The target was a type II secretion system protein from an unclassified Acaryochloris, possibly a single domain of it.

Target sequence: MSWLNQKKVDDALAKIEGAIKETQREAIKRSRDCTVTIPKGIDQTLTGNCLVTGNRTIEDVTIYYSYSTTPRNISFDFKGLNTPPGTTLWVSIPNSGVKPKCLAISTGIGLMRTGNYDLGAGECIRP

Starting binder sequence: DDSPFDSSASGLSPEERDEYRTFYRSGRELAREYEGNPELKRELREALRRLREAIKNGASKEEIDELVRETMLVIMDINDQ

The predicted pose of the binder on its target:
């Protein structure tokens, strides 16, 4: 069953990535500031002012980041540019043997990378 | 070539020029490194060229911001592949 758990982790990251990309596109499309809000922990719900299909729930998978403040806000201005600060987060299922998966988004043009999270280095490593 | 972004003749504030220069530079780096869809790579390079020409020709901040938005749409298409 470890491959099923890995699929859950991969799908959870894809859902988070989709919410962030939707938020960025809506900021450009509507020419306004948009923000997606990402809580830390298991079974969390993504919210935002530009999630046109509604909130997104991440089930069975835990969202992590090292920032002490939660939830994490990721914002885009009317041009689609990511306002500071940048964000790195990862997802996993504890004690399951899965590879943690991660995304990182820089400020500015909002280049988003996904990869495997190296817990030892604290880095999102491209696959 | 960043020279149009360095000119005060454009009518942009120094802060605005720095922001557009940084955006332009980031976009050029993406275009150089992108090895996916050649049509999208070409579209990105063309959008960046239009942005540089607009700044060189003294376009308004509003016109430049629209070109940035158009460039961002291409960047998002690249990110969606």
């Amino acid at each position: 069953m470890s491959w099923l758990n890995q699929k859950k982790v991969d799908d959870a990251l894809a859902k988070i990535e989709g919410a962030i990309k939707e938020t960025q596109r809506e900021a450009i499309k509507r020419s306004r500031d948009c923000t997606v809000t990402i809580p830390k922990g298991i079974d969390q719900t993504l919210t935002g002012n530009c999630l046109v299909t509604g909130n997104r729930t991440i089930e069975d998978v835990t969202i992590y980041y090292s920032y002490s403040t939660t939830p994490r806000n990721i914002s885009f201005d009317f041009k689609g540019l990511n306002t500071p600060p940048g964000t790195t987060l990862w997802v996993s299922i504890p004690n399951s043997g899965v590879k943690p998966k991660c995304l990182a988004i820089s400020t500015g043009i909002g280049l988003m990378r996904t990869g495997n999270y190296d817990l030892g280095a604290g880095e999102c490593i491209r696959p | 070539d960043d020279s149009p972004f360095d000119s005060s003749a454009s009518g942009l504030s120094p802060e605005e020029r720095d922001e557009y220069r940084t955006f332009y530079r980031s976009g050029r780096e993406l275009a150089r490194e992108y090895e996916g869809n050649p049509e999208l790579k070409r579209e990105l390079r063309e959008a960046l060229r239009r942005l540089r020409e607009a700044i060189k020709n003294g376009a308004s901040k509003e016109e430049i911001d629209e070109l940035v938005r158009e460039t961002m749409l291409v960047i998002m298409d690249i990110n969606d592949q």

Nothing was tested at the bench, so every structure and every effect on binding here is a model's prediction.

In the first trial, the Y20Q+R69Y+D77N variant's predicted affinity fell sharply. In the starting binder, which remained the parent sequence, R69 on helix 3 hydrogen-bonded to the backbone of target I28 and lay against target F78 and K79. Binder D77 formed a salt bridge with target R25, while Y20 only grazed target K79. The variant could not be placed reliably, perhaps because it gave up both charged side chains at once.

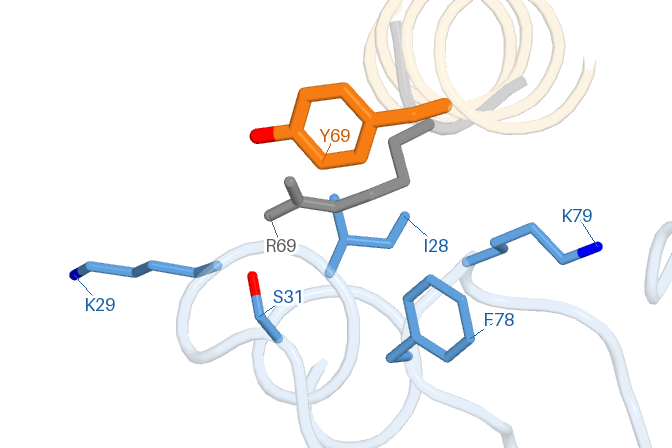
R69Y is shown near target I28, F78 and K79, with the old side chain gray, the new one orange and target residues blue. Each close-up shows one of several predicted models, with close polar atoms joined by dashes; a bond that most other predictions lack is treated as absent in the text.

Next came Y20F+S26M+M72L, with predicted binding greatly diminished. On helix 1, F20 and M26 touched the same target residues as their predecessors. On helix 3, M72 had spanned target I28, L81 and I109, whereas the shorter, branched leucine missed I28 and met G80. That lost reach may have mattered, but it hardly explained so large a drop.

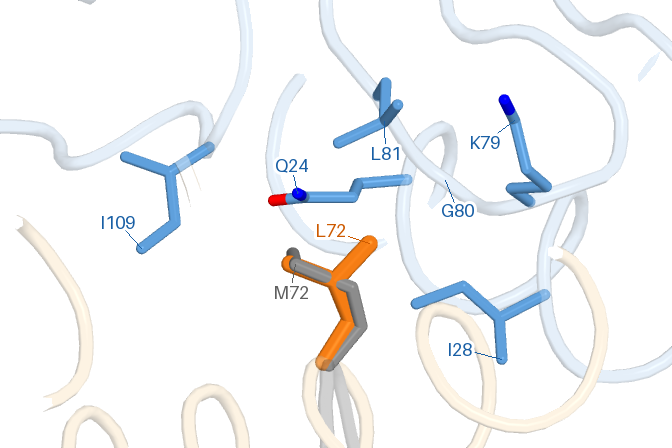
M72L is shown among target I28, G80, L81 and I109.

The outcome of F23L+R69E+M72K was a large predicted loss of binding. It shrank the helix 1 side chain covering target L81 and I109, reversed the charge at binder position 69 and put a charge into the greasy site held by M72. No trustworthy complex emerged, and any of these could have been responsible.

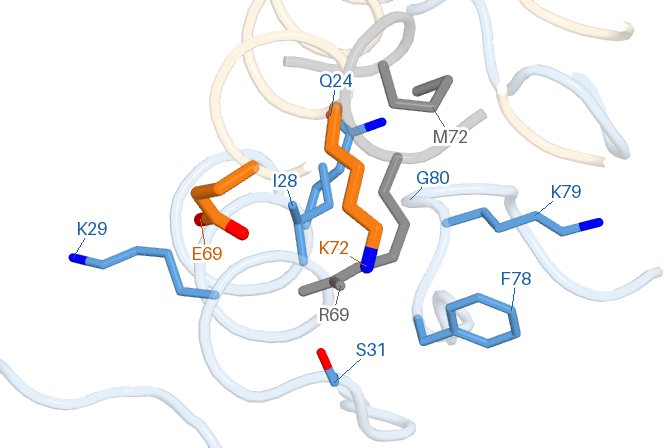
M72K and R69E are shown beside target I28, F78 and K79.

The L30R+D77M+N79E mutations compromised predicted affinity. Binder L30, on helix 1, had rested on target L111, and D77 had paired with target R25; neither replacement found a lasting partner. Binder E79 only brushed target K21, without the backbone hydrogen bond N79 had made, and M76 lost its own to target R25. The inference was that a hydrophobe and an acid had each been removed from a site that suited it.

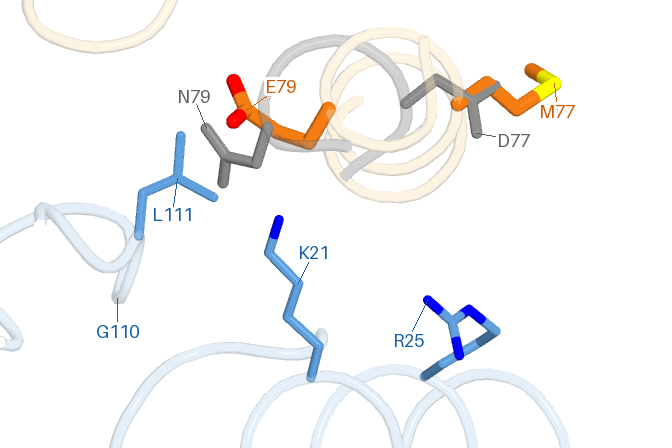
N79E and D77M are shown near target K21, R25 and L111.

Between the parent sequence and S8P+I55V+M76L, the better predicted binder was the parent. Positions 8, in a loop, and 55, on helix 2, had no regular contact with the target. M76 had lain along the target helix at K21, Q24 and R25, and leucine traded K21 for I28. Binder Y20 engaged target K79 and L81, but D65 lost its salt bridge to K79 and N79 its hydrogen bond to target K21, suggesting a less favorable seating.

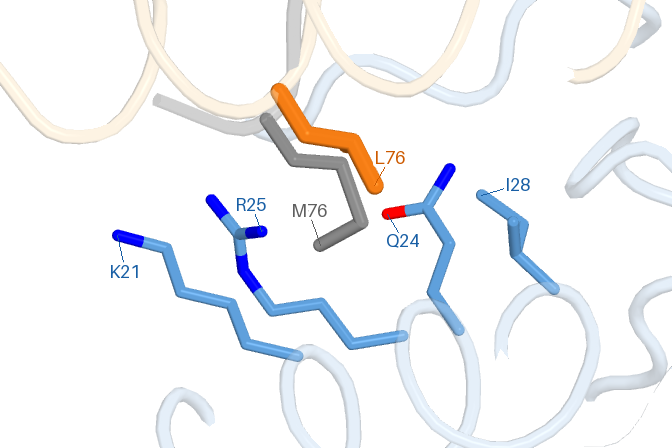
M76L is shown against target K21, Q24, R25 and I28.

Applied to the parent sequence, R69D+L73A+M76F strongly disfavored binding in the model. All three sites faced the target helix running from K21 to I28. Aspartate could not offer arginine's reach or hydrogen-bond donors, alanine removed most of the side chain that had leaned on target I28, and phenylalanine replaced a flexible chain with a rigid ring. With no dependable pose, their effects could not be separated.

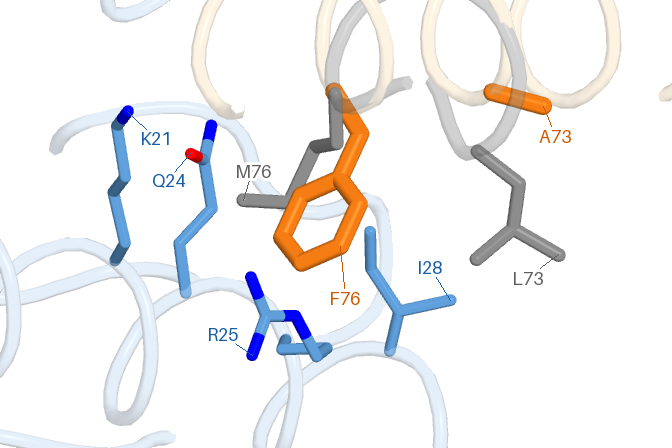
M76F and L73A are shown beside target K21, Q24, R25 and I28.

The M72Q+N79H+D80E variant's computed affinity decreased. Binder Q72 hydrogen-bonded to the backbone of target G80 and I109 but gave up methionine's hydrophobic packing. Binder H79 kept the backbone bond to target K21 and added contact with L111, while E80 forfeited the salt bridges that D80 had made with target K21 and R25. The new contacts apparently did not repay the lost ones.

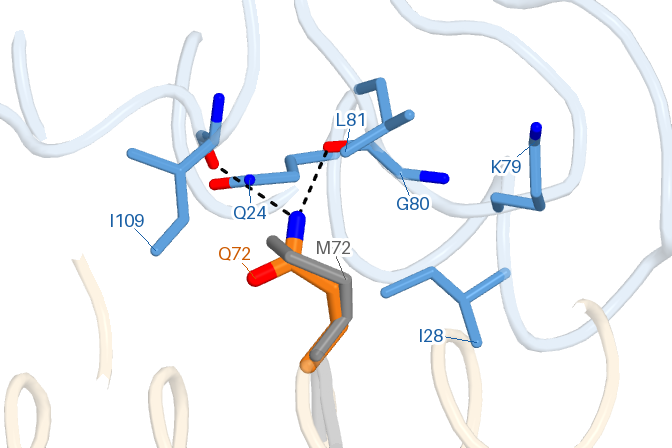
M72Q is shown among target I28, G80, L81 and I109.

With S26A+L30I+M76P, predicted binding was diminished. Binder A26 still touched target I109, and I30 reached both I109 and L111. P76 sat against target Q24, R25 and I28, but lost K21 and the backbone hydrogen bond to R25. Proline tends to distort a helix, which made it the likeliest culprit.

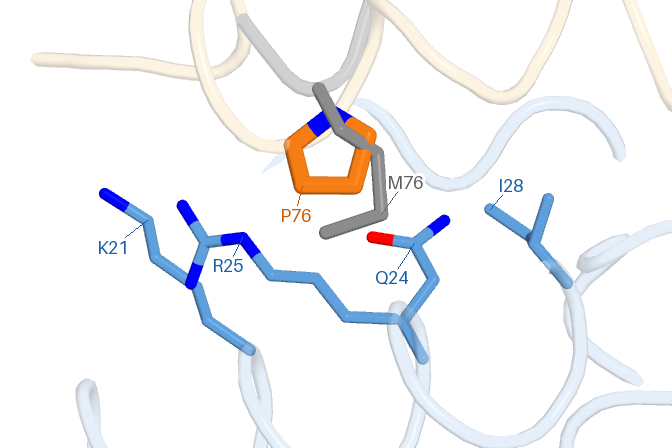
M76P is shown against target K21, Q24, R25 and I28.

R69L+I75Y+M76F resulted in a severe loss of predicted binding. Leucine could not donate the hydrogen bond that binder R69 had made to the target I28 backbone. Aromatic rings also replaced I75, which had only skimmed target I109, and M76. As with every earlier substitution of R69, the pose became uncertain, although that position had never been changed alone.

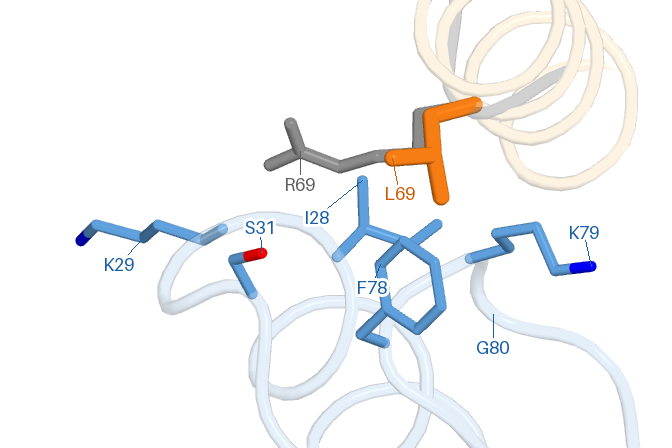
R69L is shown near target I28, F78 and K79, with the variant superimposed on the parent's pose.

The D65E+M72L+D80N mutations badly compromised modelled affinity. Binder E65 still lay on target F78 and K79 but lost the salt bridge to K79, and N80 replaced the salt bridges to target K21 and R25 with a hydrogen bond to K21. Binder R69 also let go of target I28 and F78. Since L72 did reach I28 this time, the lost polar anchors seemed a better explanation than the leucine's reach.

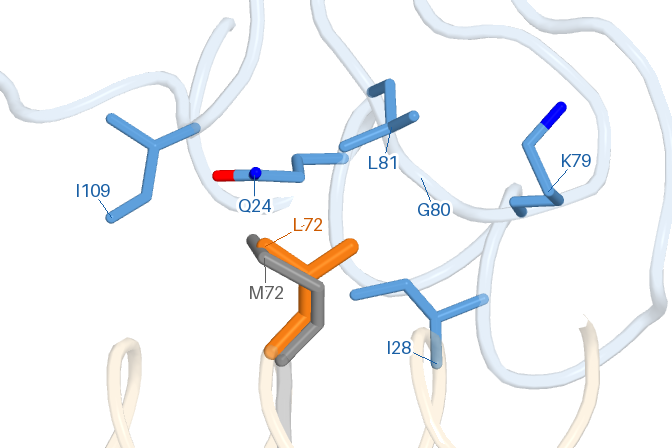
M72L is shown among target I28, G80, L81 and I109.

Of the parent sequence and Y20R+S26Q+R42Q, the better predicted binder was the variant, which became the new parent. Binder S26 had simply rested on target I109. The longer glutamine kept that contact and hydrogen-bonded to the backbone of target T107 and I109, a good use of an amide beside a loop. Neither R20 nor Q42, on helix 2, held on to the target. Binder E19 now paired with target K79 and touched L81, though it came close to the like-charged target D77. Q26 was the most plausible source of the gain, but it was not tested alone.

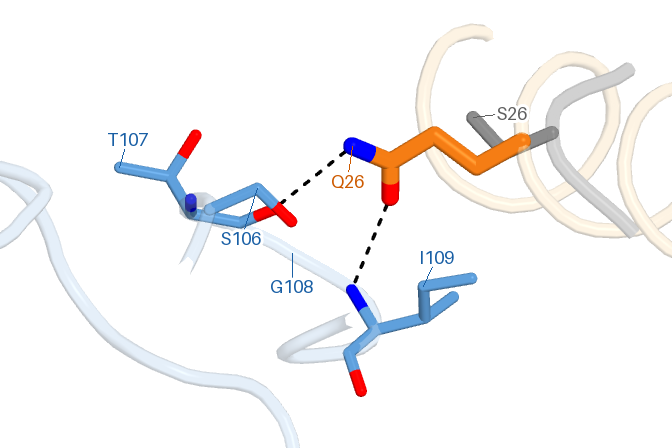
S26Q is shown beside the target loop from S106 to I109.

Introduced into this new parent, V68A+M72P+L73A was predicted to disfavor binding heavily. The alanines cut back the binder's contacts with target K79 and I28, respectively, and proline replaced the central methionine in the middle of helix 3. No credible complex was obtained, probably reflecting both lost packing and a disturbed helix.

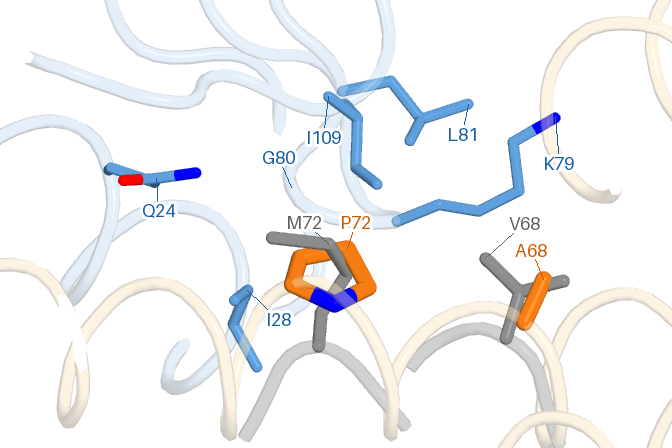
M72P and V68A are shown near target I28, K79, L81 and I109.

The L51V+I55V+V74I variant's predicted affinity increased, and it became the parent sequence. None of these positions, 51 and 55 on helix 2 and 74 on helix 3, made sustained contact with the target before or after, so the interface did not explain the gain. The binder's helices may have settled together differently. I55V had also appeared in the weaker S8P+I55V+M76L variant, so it was no guarantee of improvement.

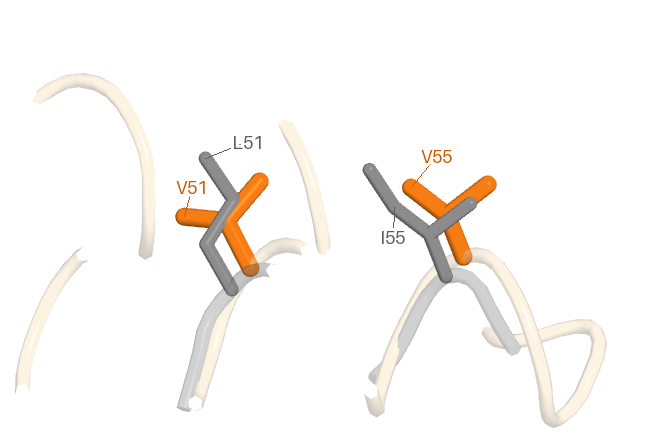
L51V and I55V are shown within the binder, with no target residue near enough to draw.

For Q26T+D77Y+D80W, computed binding was greatly diminished. The shorter threonine kept the hydrogen bond to the target I109 backbone but lost the one to T107. Binder D77 and D80 had both formed salt bridges with target R25; tyrosine made no stable contact and tryptophan only grazed it. Binder M76 lost its backbone bond to R25 too. That arginine appeared to be better served by acids than by aromatic rings.

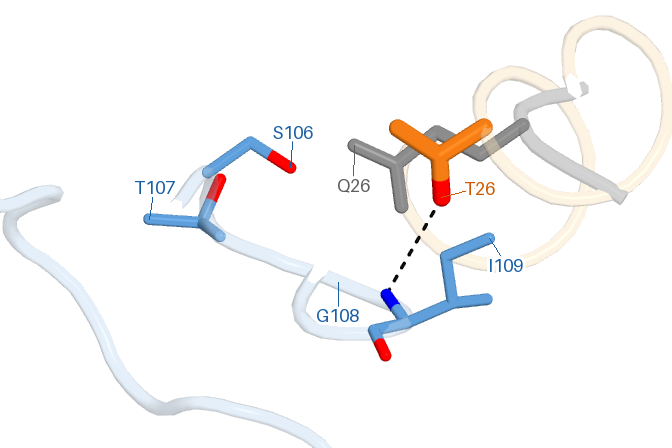
Q26T is shown beside the target loop from S106 to I109.

G27R+M72Y+L73A led to a large predicted loss of binding, with no reliable pose. Binder G27 had lain just within reach of target I109, and M72 had fitted among target I28, K79, L81 and I109, so the larger replacements may have crowded that patch. L73A again removed packing against target I28.

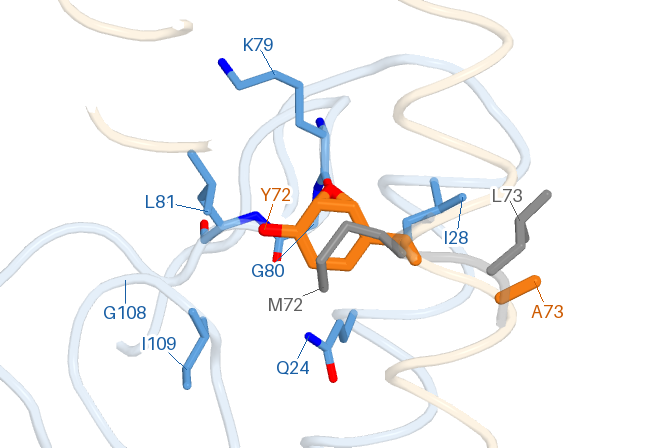
M72Y and L73A are shown near target I28, K79, L81 and I109.

The E19I+F23L+R69K mutations lowered predicted affinity. Binder I19 kept contact with target L81 and removed the like-charge pairing with target D77, but sacrificed the salt bridge to K79. L23 scarcely reached target I109, which phenylalanine had covered. K69 still lay along target F78 and K79, hydrogen-bonding to S31 instead of the I28 backbone. Alone among the R69 variants, this one retained a defined pose, hinting that a long, positive side chain mattered there.

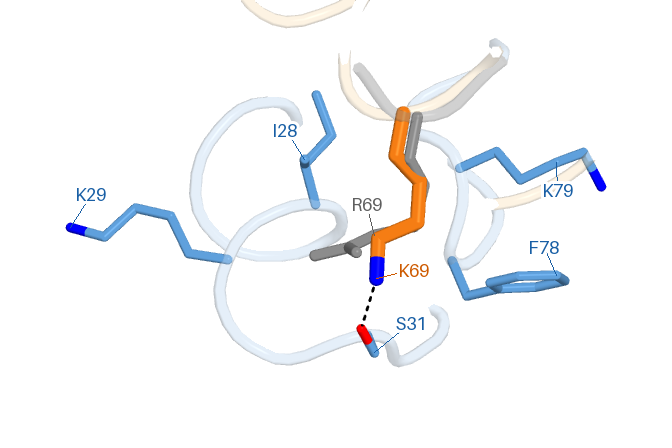
R69K is shown near target I28, S31, F78 and K79.

Between the parent sequence and L30F+L73I+I75V, neither was clearly the better predicted binder, and the parent was kept. Binder F30 covered target I109 as well as L111, I73 preserved the contact with target I28, and V75 withdrew from I109. Either these hydrophobic swaps were each tolerated, or small gains and losses cancelled.

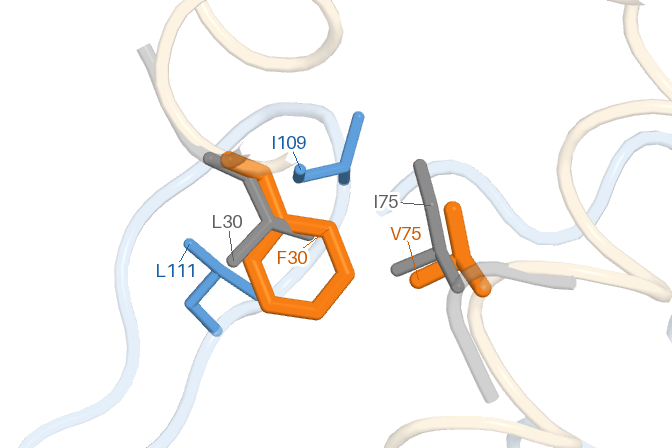
L30F and I75V are shown near target I109 and L111.

The best design carried Y20R+S26Q+R42Q+L51V+I55V+V74I. It was predicted to bind better than the starting sequence, with a confidently modelled interface.

Final binder sequence: DDSPFDSSASGLSPEERDERRTFYRQGRELAREYEGNPELKQELREALRRVREAVKNGASKEEIDELVRETMLIIMDINDQ

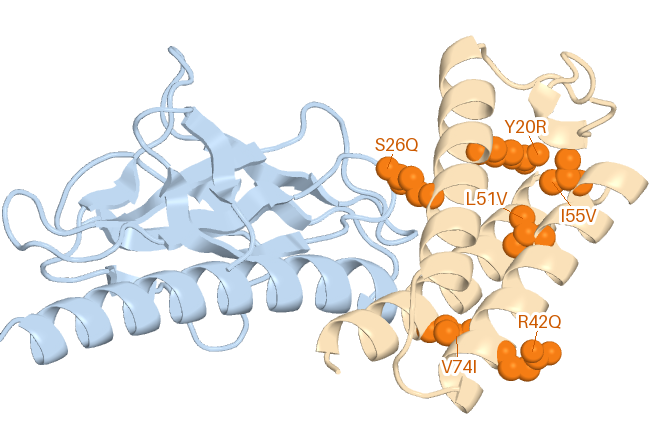
The final complex is shown with the target pale blue, the binder pale orange and the side chains that differ from the start as orange spheres.

Although mutations always came in groups, the predictions favored a consistent arrangement: hydrophobic cover over target I28, L81, I109 and L111, with polar anchors around it. On binder helix 3, that meant flexible methionines at 72 and 76, a leucine-sized hydrophobe at 73, and arginine at 69 to reach the target I28 backbone. Aspartates suited the target's basic residues, at binder position 65 for K79 and at 77 and 80 for R25. On helix 1, the predictions favored glutamine at 26 for the backbone of target T107 and I109, phenylalanine at 23, a hydrophobe at 30 and probably an acid at 19. They argued against replacing R69 or either methionine, trimming L73 to alanine, removing or lengthening those aspartates, and putting proline into helix 3.